The surface covered by this nanobody was largely helical: a patch of aromatic, methionine and aliphatic side chains, with serines and a few charged residues around it. It belonged to a winged helix-turn-helix domain-containing protein from unclassified Elusimicrobiota.

Target sequence: METTIGLYAGKIWEYLTRHPKVDVMKLKFELNITSSVLFMAVGWLAREDKISLTQDKNTLFIGLKK

Starting nanobody sequence: QVQLQESGGGLVQAGGSLRLSCTTSGFTSSVIALSWFRQAPGEEREFVGAIIAVVGYADYADSVKGRFTISRDNAKNTFYLQMNSLKTEDTAVYYCAKLGPDPDSGGGLPKLYWGQGTQVTVSS

Co-folded model of the target and the binder:
């Protein structure tokens, strides 16, 4: 599981370099990943201070942190 | 050392409710995301739900959506799984889990940390 989560954290990062702000559900769909992998990978990237998280109503947006 | 400890499990009748707790320790910063899993005897560990605590955004497995809610204690370090309308198929050991730095890699690689689990038994 850790290896898979690390792989998808990298894929999320790469996706965000091309799409600087994205809805989390769109990200999940585009990368075809499960919620468990997505939430753990997002938690890891946020802990590493590599992404920003913004909630607007029922939508969570993920973006790169400069 | 990162540590997770579940509590609050027990025996409950179908239709009943339980609230599980996950206490987190050994983190130098706020826990950003936390997941709940469960495992019935002879089964693989199954995703239940997860929360991104800083914004309060949560998602759940379809089998528990509408019945289970993840929340956090405003004071700190404790996450809850509120389980309502329990069914016999919810019988399992429940675990909380999070990703943290792997000390063997110098912290550059992620490691999945698990609690010890708490038994939930739902009788008909």
């Amino acid at each position: 599981m850790e290896t898979t989560i690390g792989l998808y954290a990298g894929k999320i990062w790469e996706y965000l370099t091309r799409h600087p702000k994205v809805d989390v559900m769109k990200l999940k769909f585009e990368l075809n990943i499960t919620s468990s992998v997505l939430f753990m990978a997002v938690g890891w990237l946020a802990r590493e201070d590599k992404i920003s998280l913004t909630q607007d109503k029922n939508t969570l947006f993920i973006g790169l942190k400069k | 050392q990162v540590q997770l400890q579940e509590s609050g499990g027990g025996l409950v009748q179908a239709g009943g409710s339980l609230r599980l707790s996950c206490t987190t320790s050994g983190f130098t910063s706020s826990v950003i995301a936390l997941s709940w899993f469960r495992q019935a005897p002879g089964e693989e560990r199954e995703f239940v739900g997860a929360i991104i605590a800083v914004v309060g955004y949560a998602d759940y497995a379809d089998s528990v959506k509408g019945r289970f809610t993840i929340s956090r204690d405003n004071a700190k370090n404790t996450f809850y799984l509120q389980m309502n309308s329990l069914k016999t198929e919810d019988t399992a050991v429940y675990y909380c889990a999070k990703l943290g730095p792997d000390p063997d890699s110098g912290g550059g690689l992620p490691k999945l940390y698990w609690g010890q689990g708490t038994q939930v038994t739902v009788s008909s």

Numbering ran sequentially along each chain, without an antibody scheme. In the starting complex, the binder's CDR2 gathered around target Phe39, its CDR3 covered target Met40 and Trp44, and two framework phenylalanines lay against target Ser35, Ser36 and Met40. The structures, and every gain or loss of binding, came from computation rather than experiment. Each round mutated the binder and compared the variant with the baseline, the best design up to that point.

Round 1 made Leu109Tyr in CDR3, where the leucine had grazed target Trp44. The variant was predicted to bind more weakly. It could not be placed reliably on the target, and so slight an original contact offered little explanation.

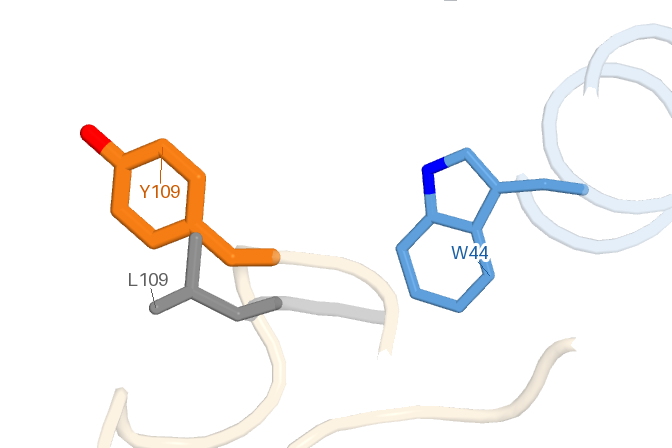
Leu109Tyr beside target Trp44, with the old side chain in gray, the new one in orange and target residues in blue. Here and below, any dashes link polar atoms that lie close in one sampled model; the text goes by what most predictions agree on, which may be fewer bonds.

In round 2, Ala50Trp replaced a CDR2 alanine that rested on target Phe39. By the model, binding became less likely. No dependable complex emerged, perhaps because a space suited to a methyl group could not hold an indole.

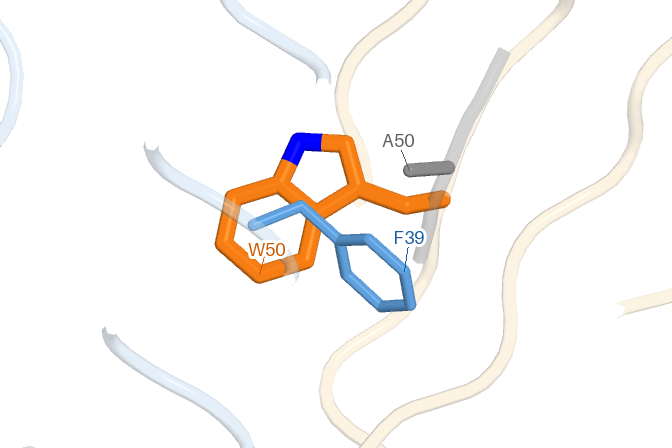
Ala50Trp beside target Phe39.

Round 3 introduced Leu99Trp at a CDR3 leucine lodged among target Ile5, Met40 and Trp44. The mutation was expected to reduce affinity. The binding geometry became uncertain, suggesting that this hydrophobic site depended on leucine's size and shape.

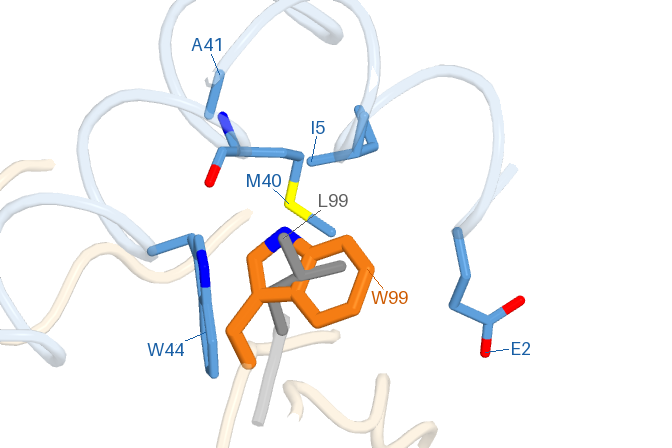
Leu99Trp with target Ile5, Met40 and Trp44.

Round 4 combined Ser29Asp in CDR1 with Gly100Trp in CDR3. The serine had made no lasting contact, and the glycine had only brushed target Trp44. The variant was predicted to bind far more tightly and became the baseline. Trp100 lay against target Arg47, which Asp29 just reached. An indole can stack on a guanidinium group, and a nearby carboxylate can complement its charge, so either mutation or both may have helped.

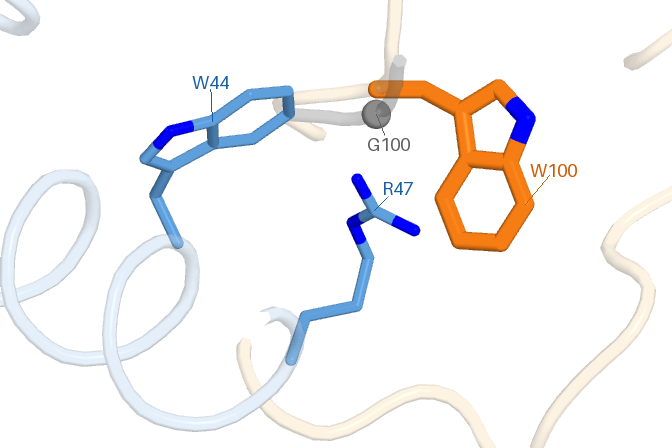
Gly100Trp with target Trp44 and Arg47.

Gly107Ile and Pro110Trp, both in CDR3, made up round 5. The glycine had no consistent partner, whereas the proline sat against target Trp44. The pair was expected to reduce affinity greatly, and the model settled on no clear arrangement. Proline rings pack well on aromatic faces, so losing that fit was plausibly costly, although replacing glycine could also have strained the loop.

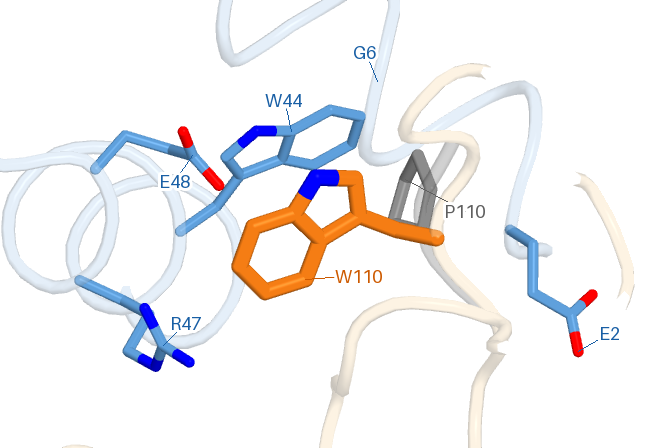
Pro110Trp near target Trp44, Arg47 and Glu48.

Round 6 returned, with Leu99Tyr, to the leucine touching target Ile5, Met40 and Trp44. Predicted binding was far weaker, with no trustworthy structure. Like tryptophan, tyrosine probably fitted poorly where a branched aliphatic side chain had nestled.

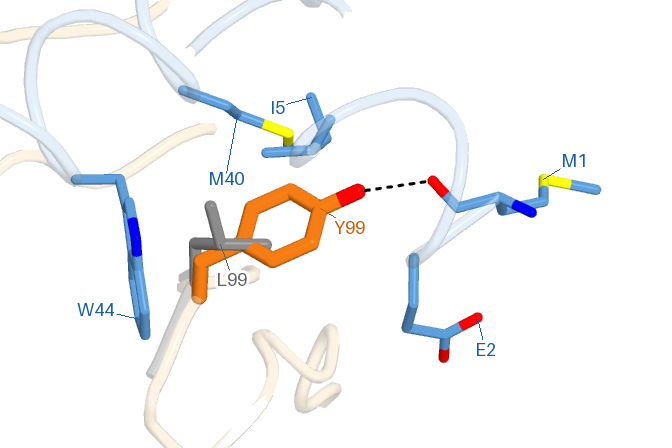
Leu99Tyr with target Ile5, Met40 and Trp44.

Round 7 paired Ala33Phe in CDR1 with Leu112Arg in CDR3. The alanine had skimmed target Phe39 and Gly43; the leucine had contacted target Met1, Glu2 and Met40, with a backbone hydrogen bond to Glu2. This variant was much less likely to bind, by the model, and its placement was unresolved. Crowding by the new ring or a charge among the methionines could have been responsible.

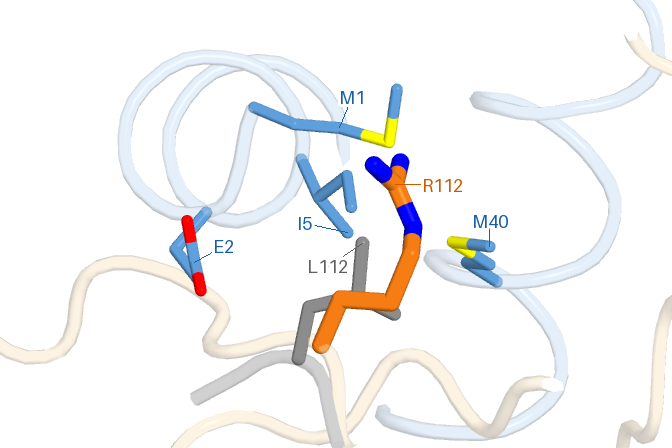
Leu112Arg, overlaid on the earlier design's pose, with target Met1, Glu2, Ile5 and Met40.

In round 8, Tyr57Met accompanied Pro101Leu. The CDR2 tyrosine had spanned target Val24, Met25, Phe39, Gln55 and Leu60, while the CDR3 proline had met target Trp44 and Arg47. Expected affinity fell sharply. No reliable complex remained to inspect, but the pair had removed both a broad aromatic surface and a backbone constraint, and either might have mattered.

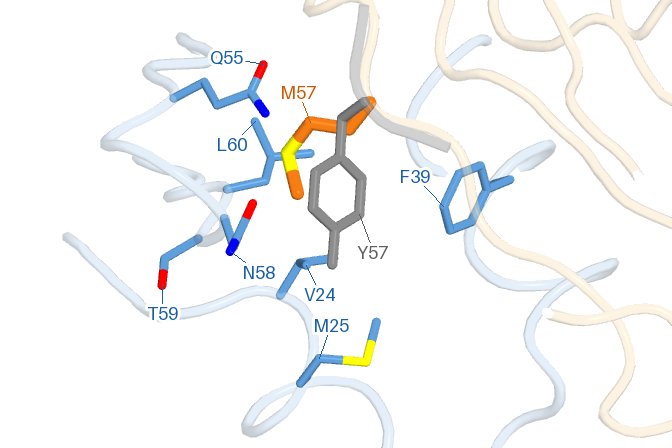
Tyr57Met, overlaid on the earlier design's pose, with target Val24, Met25, Phe39, Gln55 and Leu60.

Round 9 joined Pro101Val to Leu112Ile, changing the proline on target Trp44 and Arg47 and the leucine on target Met1, Glu2 and Met40. The variant was predicted to bind more weakly. Ile112 kept the leucine's contacts and added target Ile5, but Val101 retained only Arg47. Elsewhere, binder Trp100 lost its packing on Arg47 and binder Phe37 left Met40, while binder Ile32 and Asp59 gained packing on target Gly43 and Ser35, respectively. The losses apparently outweighed the gains, perhaps because proline had held CDR3 in shape.

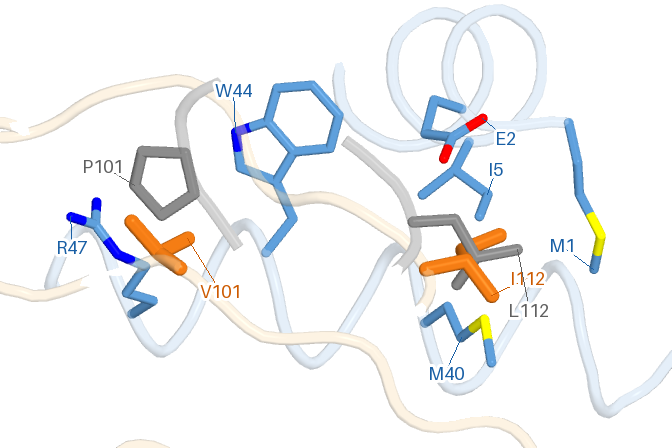
Pro101Val and Leu112Ile with target Met1, Glu2, Ile5, Met40, Trp44 and Arg47.

Round 10 tested Val55Tyr with Pro101Arg. The CDR2 valine had lightly touched target Leu53, Gln55 and Leu60, and the proline had rested on target Trp44 and Arg47. The model judged binding far less likely and gave no firm orientation. Added bulk against the target's strands and loss of the proline were both possible causes.

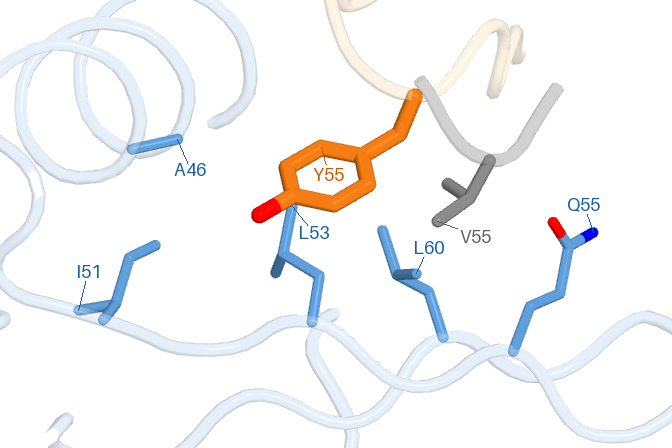
Val55Tyr near target Leu53, Gln55 and Leu60.

In round 11, Ile51Leu altered a CDR2 residue in marginal contact with target Phe39. The mutation was expected to reduce affinity. Leu51 had no persistent target contact; the interface explained little, though altered branching might have disturbed neighbouring binder residues.

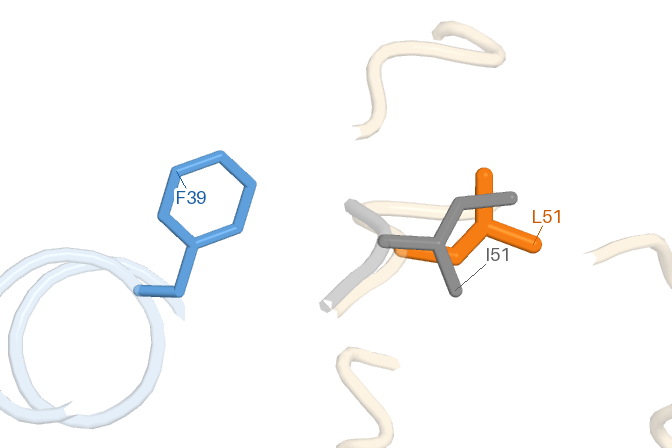
Ile51Leu beside target Phe39.

Round 12 brought together Ile52Pro and Leu99Thr. The CDR2 isoleucine had pressed against target Phe39 and Val42, and the leucine against target Ile5, Met40 and Trp44. Much weaker binding was predicted, without a well-defined complex. Proline may have distorted CDR2, and the smaller, polar threonine may have left the leucine's site poorly filled.

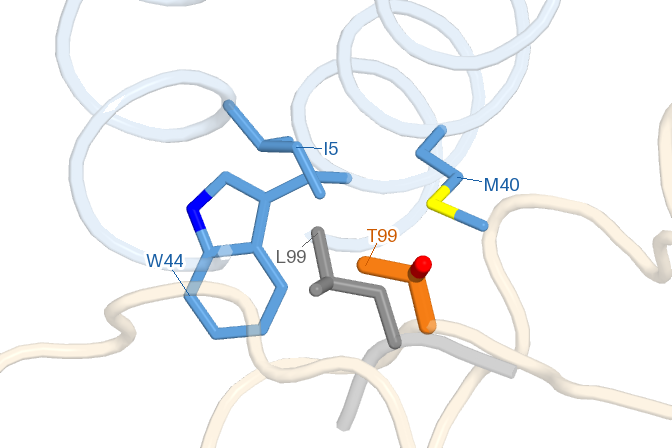
Leu99Thr, overlaid on the earlier design's pose, with target Ile5, Met40 and Trp44.

Round 13 made Asp59His in CDR2, where the aspartate had hydrogen-bonded to target Ser35 and touched target Phe39. The mutation was expected to enhance affinity and entered the baseline. His59 preserved both interactions and also reached target Met25. Its ring probably suited this partly nonpolar setting better than a carboxylate, while still satisfying the serine.

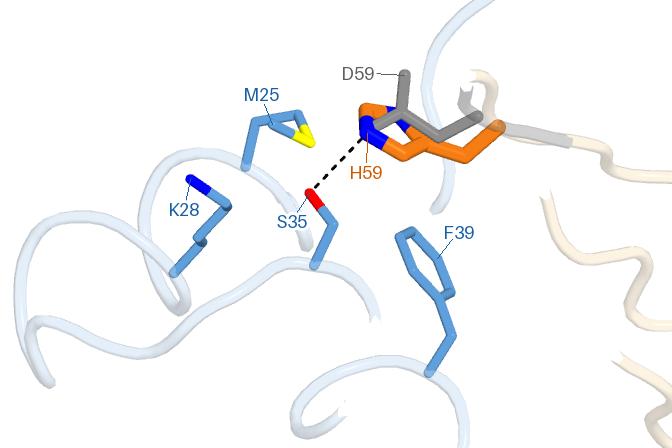
Asp59His with target Met25, Lys28, Ser35 and Phe39.

Round 14 applied Leu112Ile alone to the leucine against target Met1, Glu2 and Met40. The variant was predicted to bind more tightly and was carried forward. Ile112 maintained those contacts and the backbone hydrogen bond to Glu2, and again added target Ile5. Moving the branch point apparently improved the hydrophobic fit, which pointed to Pro101Val as the likely liability in round 9.

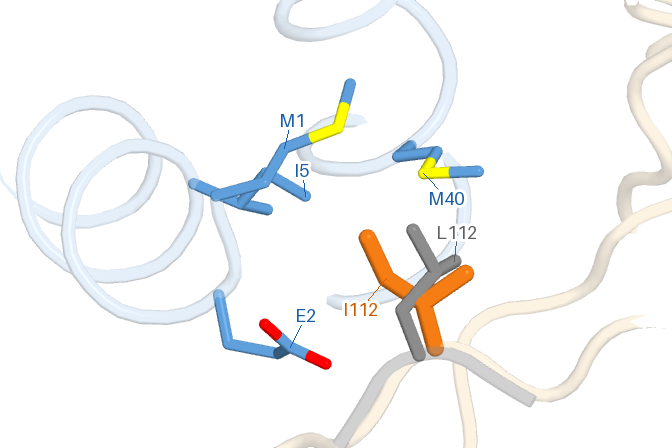
Leu112Ile with target Met1, Glu2, Ile5 and Met40.

In round 15, Pro101Arg alone replaced the proline on target Trp44 and Arg47. The variant was less likely to bind, by the model. Arg101 merely brushed target Glu48, and binder Trp100 no longer lay against target Arg47, although binder Asp29 formed a salt bridge with it. As with valine, removing proline seemed to cost both its own packing and its neighbour's.

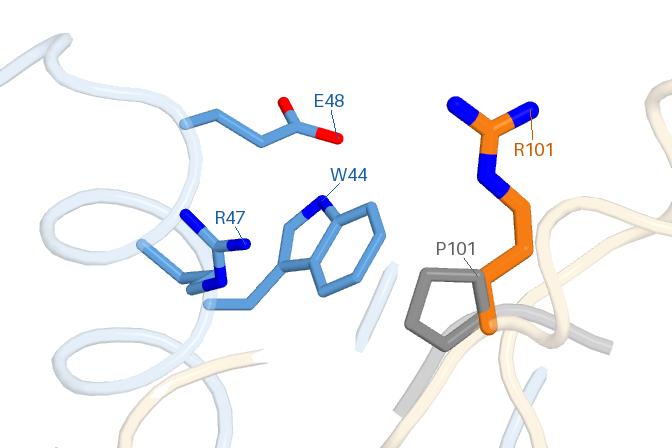
Pro101Arg with target Trp44, Arg47 and Glu48.

Round 16 introduced Ile52Arg, at an isoleucine that in this baseline leaned on target Phe39. A large reduction in affinity was expected. No convincing complex was obtained; a long, charged side chain was presumably a poor substitute for compact hydrophobic packing.

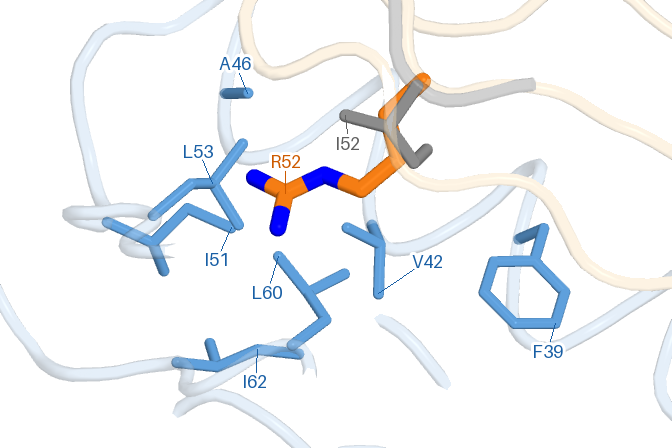
Ile52Arg, overlaid on the earlier design's pose, with target Phe39, Val42, Leu53 and Leu60.

The best design was the round 14 variant, carrying Ser29Asp, Asp59His, Gly100Trp and Leu112Ile. It was predicted to bind far more tightly than the start, and its interface was modelled with confidence.

Its sequence: QVQLQESGGGLVQAGGSLRLSCTTSGFTDSVIALSWFRQAPGEEREFVGAIIAVVGYAHYADSVKGRFTISRDNAKNTFYLQMNSLKTEDTAVYYCAKLWPDPDSGGGLPKIYWGQGTQVTVSS

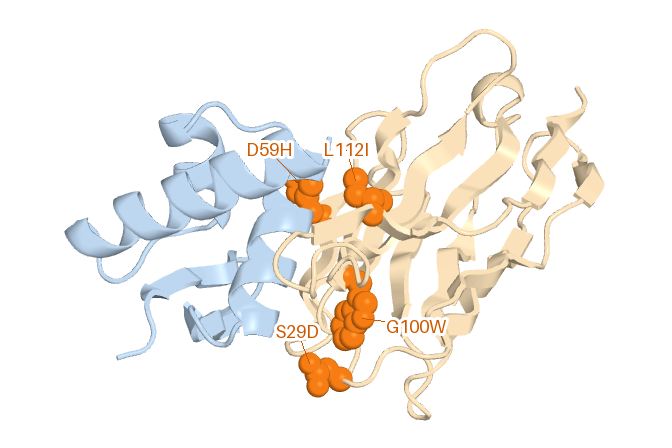
The whole final complex, with the target in pale blue, the binder in pale orange and the side chains that differ from the start as orange spheres.

Overall, the predictions favored a binder closely fitted to two hydrophobic regions. Around target Phe39, they preferred a small Ala50, an aliphatic Ile52, a broad aromatic Tyr57 and a His59 able both to pack and to hydrogen-bond. Across target Ile5, Met40 and Trp44, they preferred branched aliphatic side chains at binder positions 99 and 112, with prolines at 101 and 110 against the tryptophan. Binder Trp100 and Asp29, tested only together, were favored beside target Arg47, while framework Phe37 and Phe47 contributed contacts but were never varied.

The predictions argued against large aromatics at binder positions 50, 99 and 109, arginine at 52, leucine at 51 and replacement of Pro101. The case for keeping Tyr57 and Pro110, and for avoiding charge at 112, rested on paired mutations and was less certain. At positions already well packed, the favored changes kept the existing contacts and reached a little further.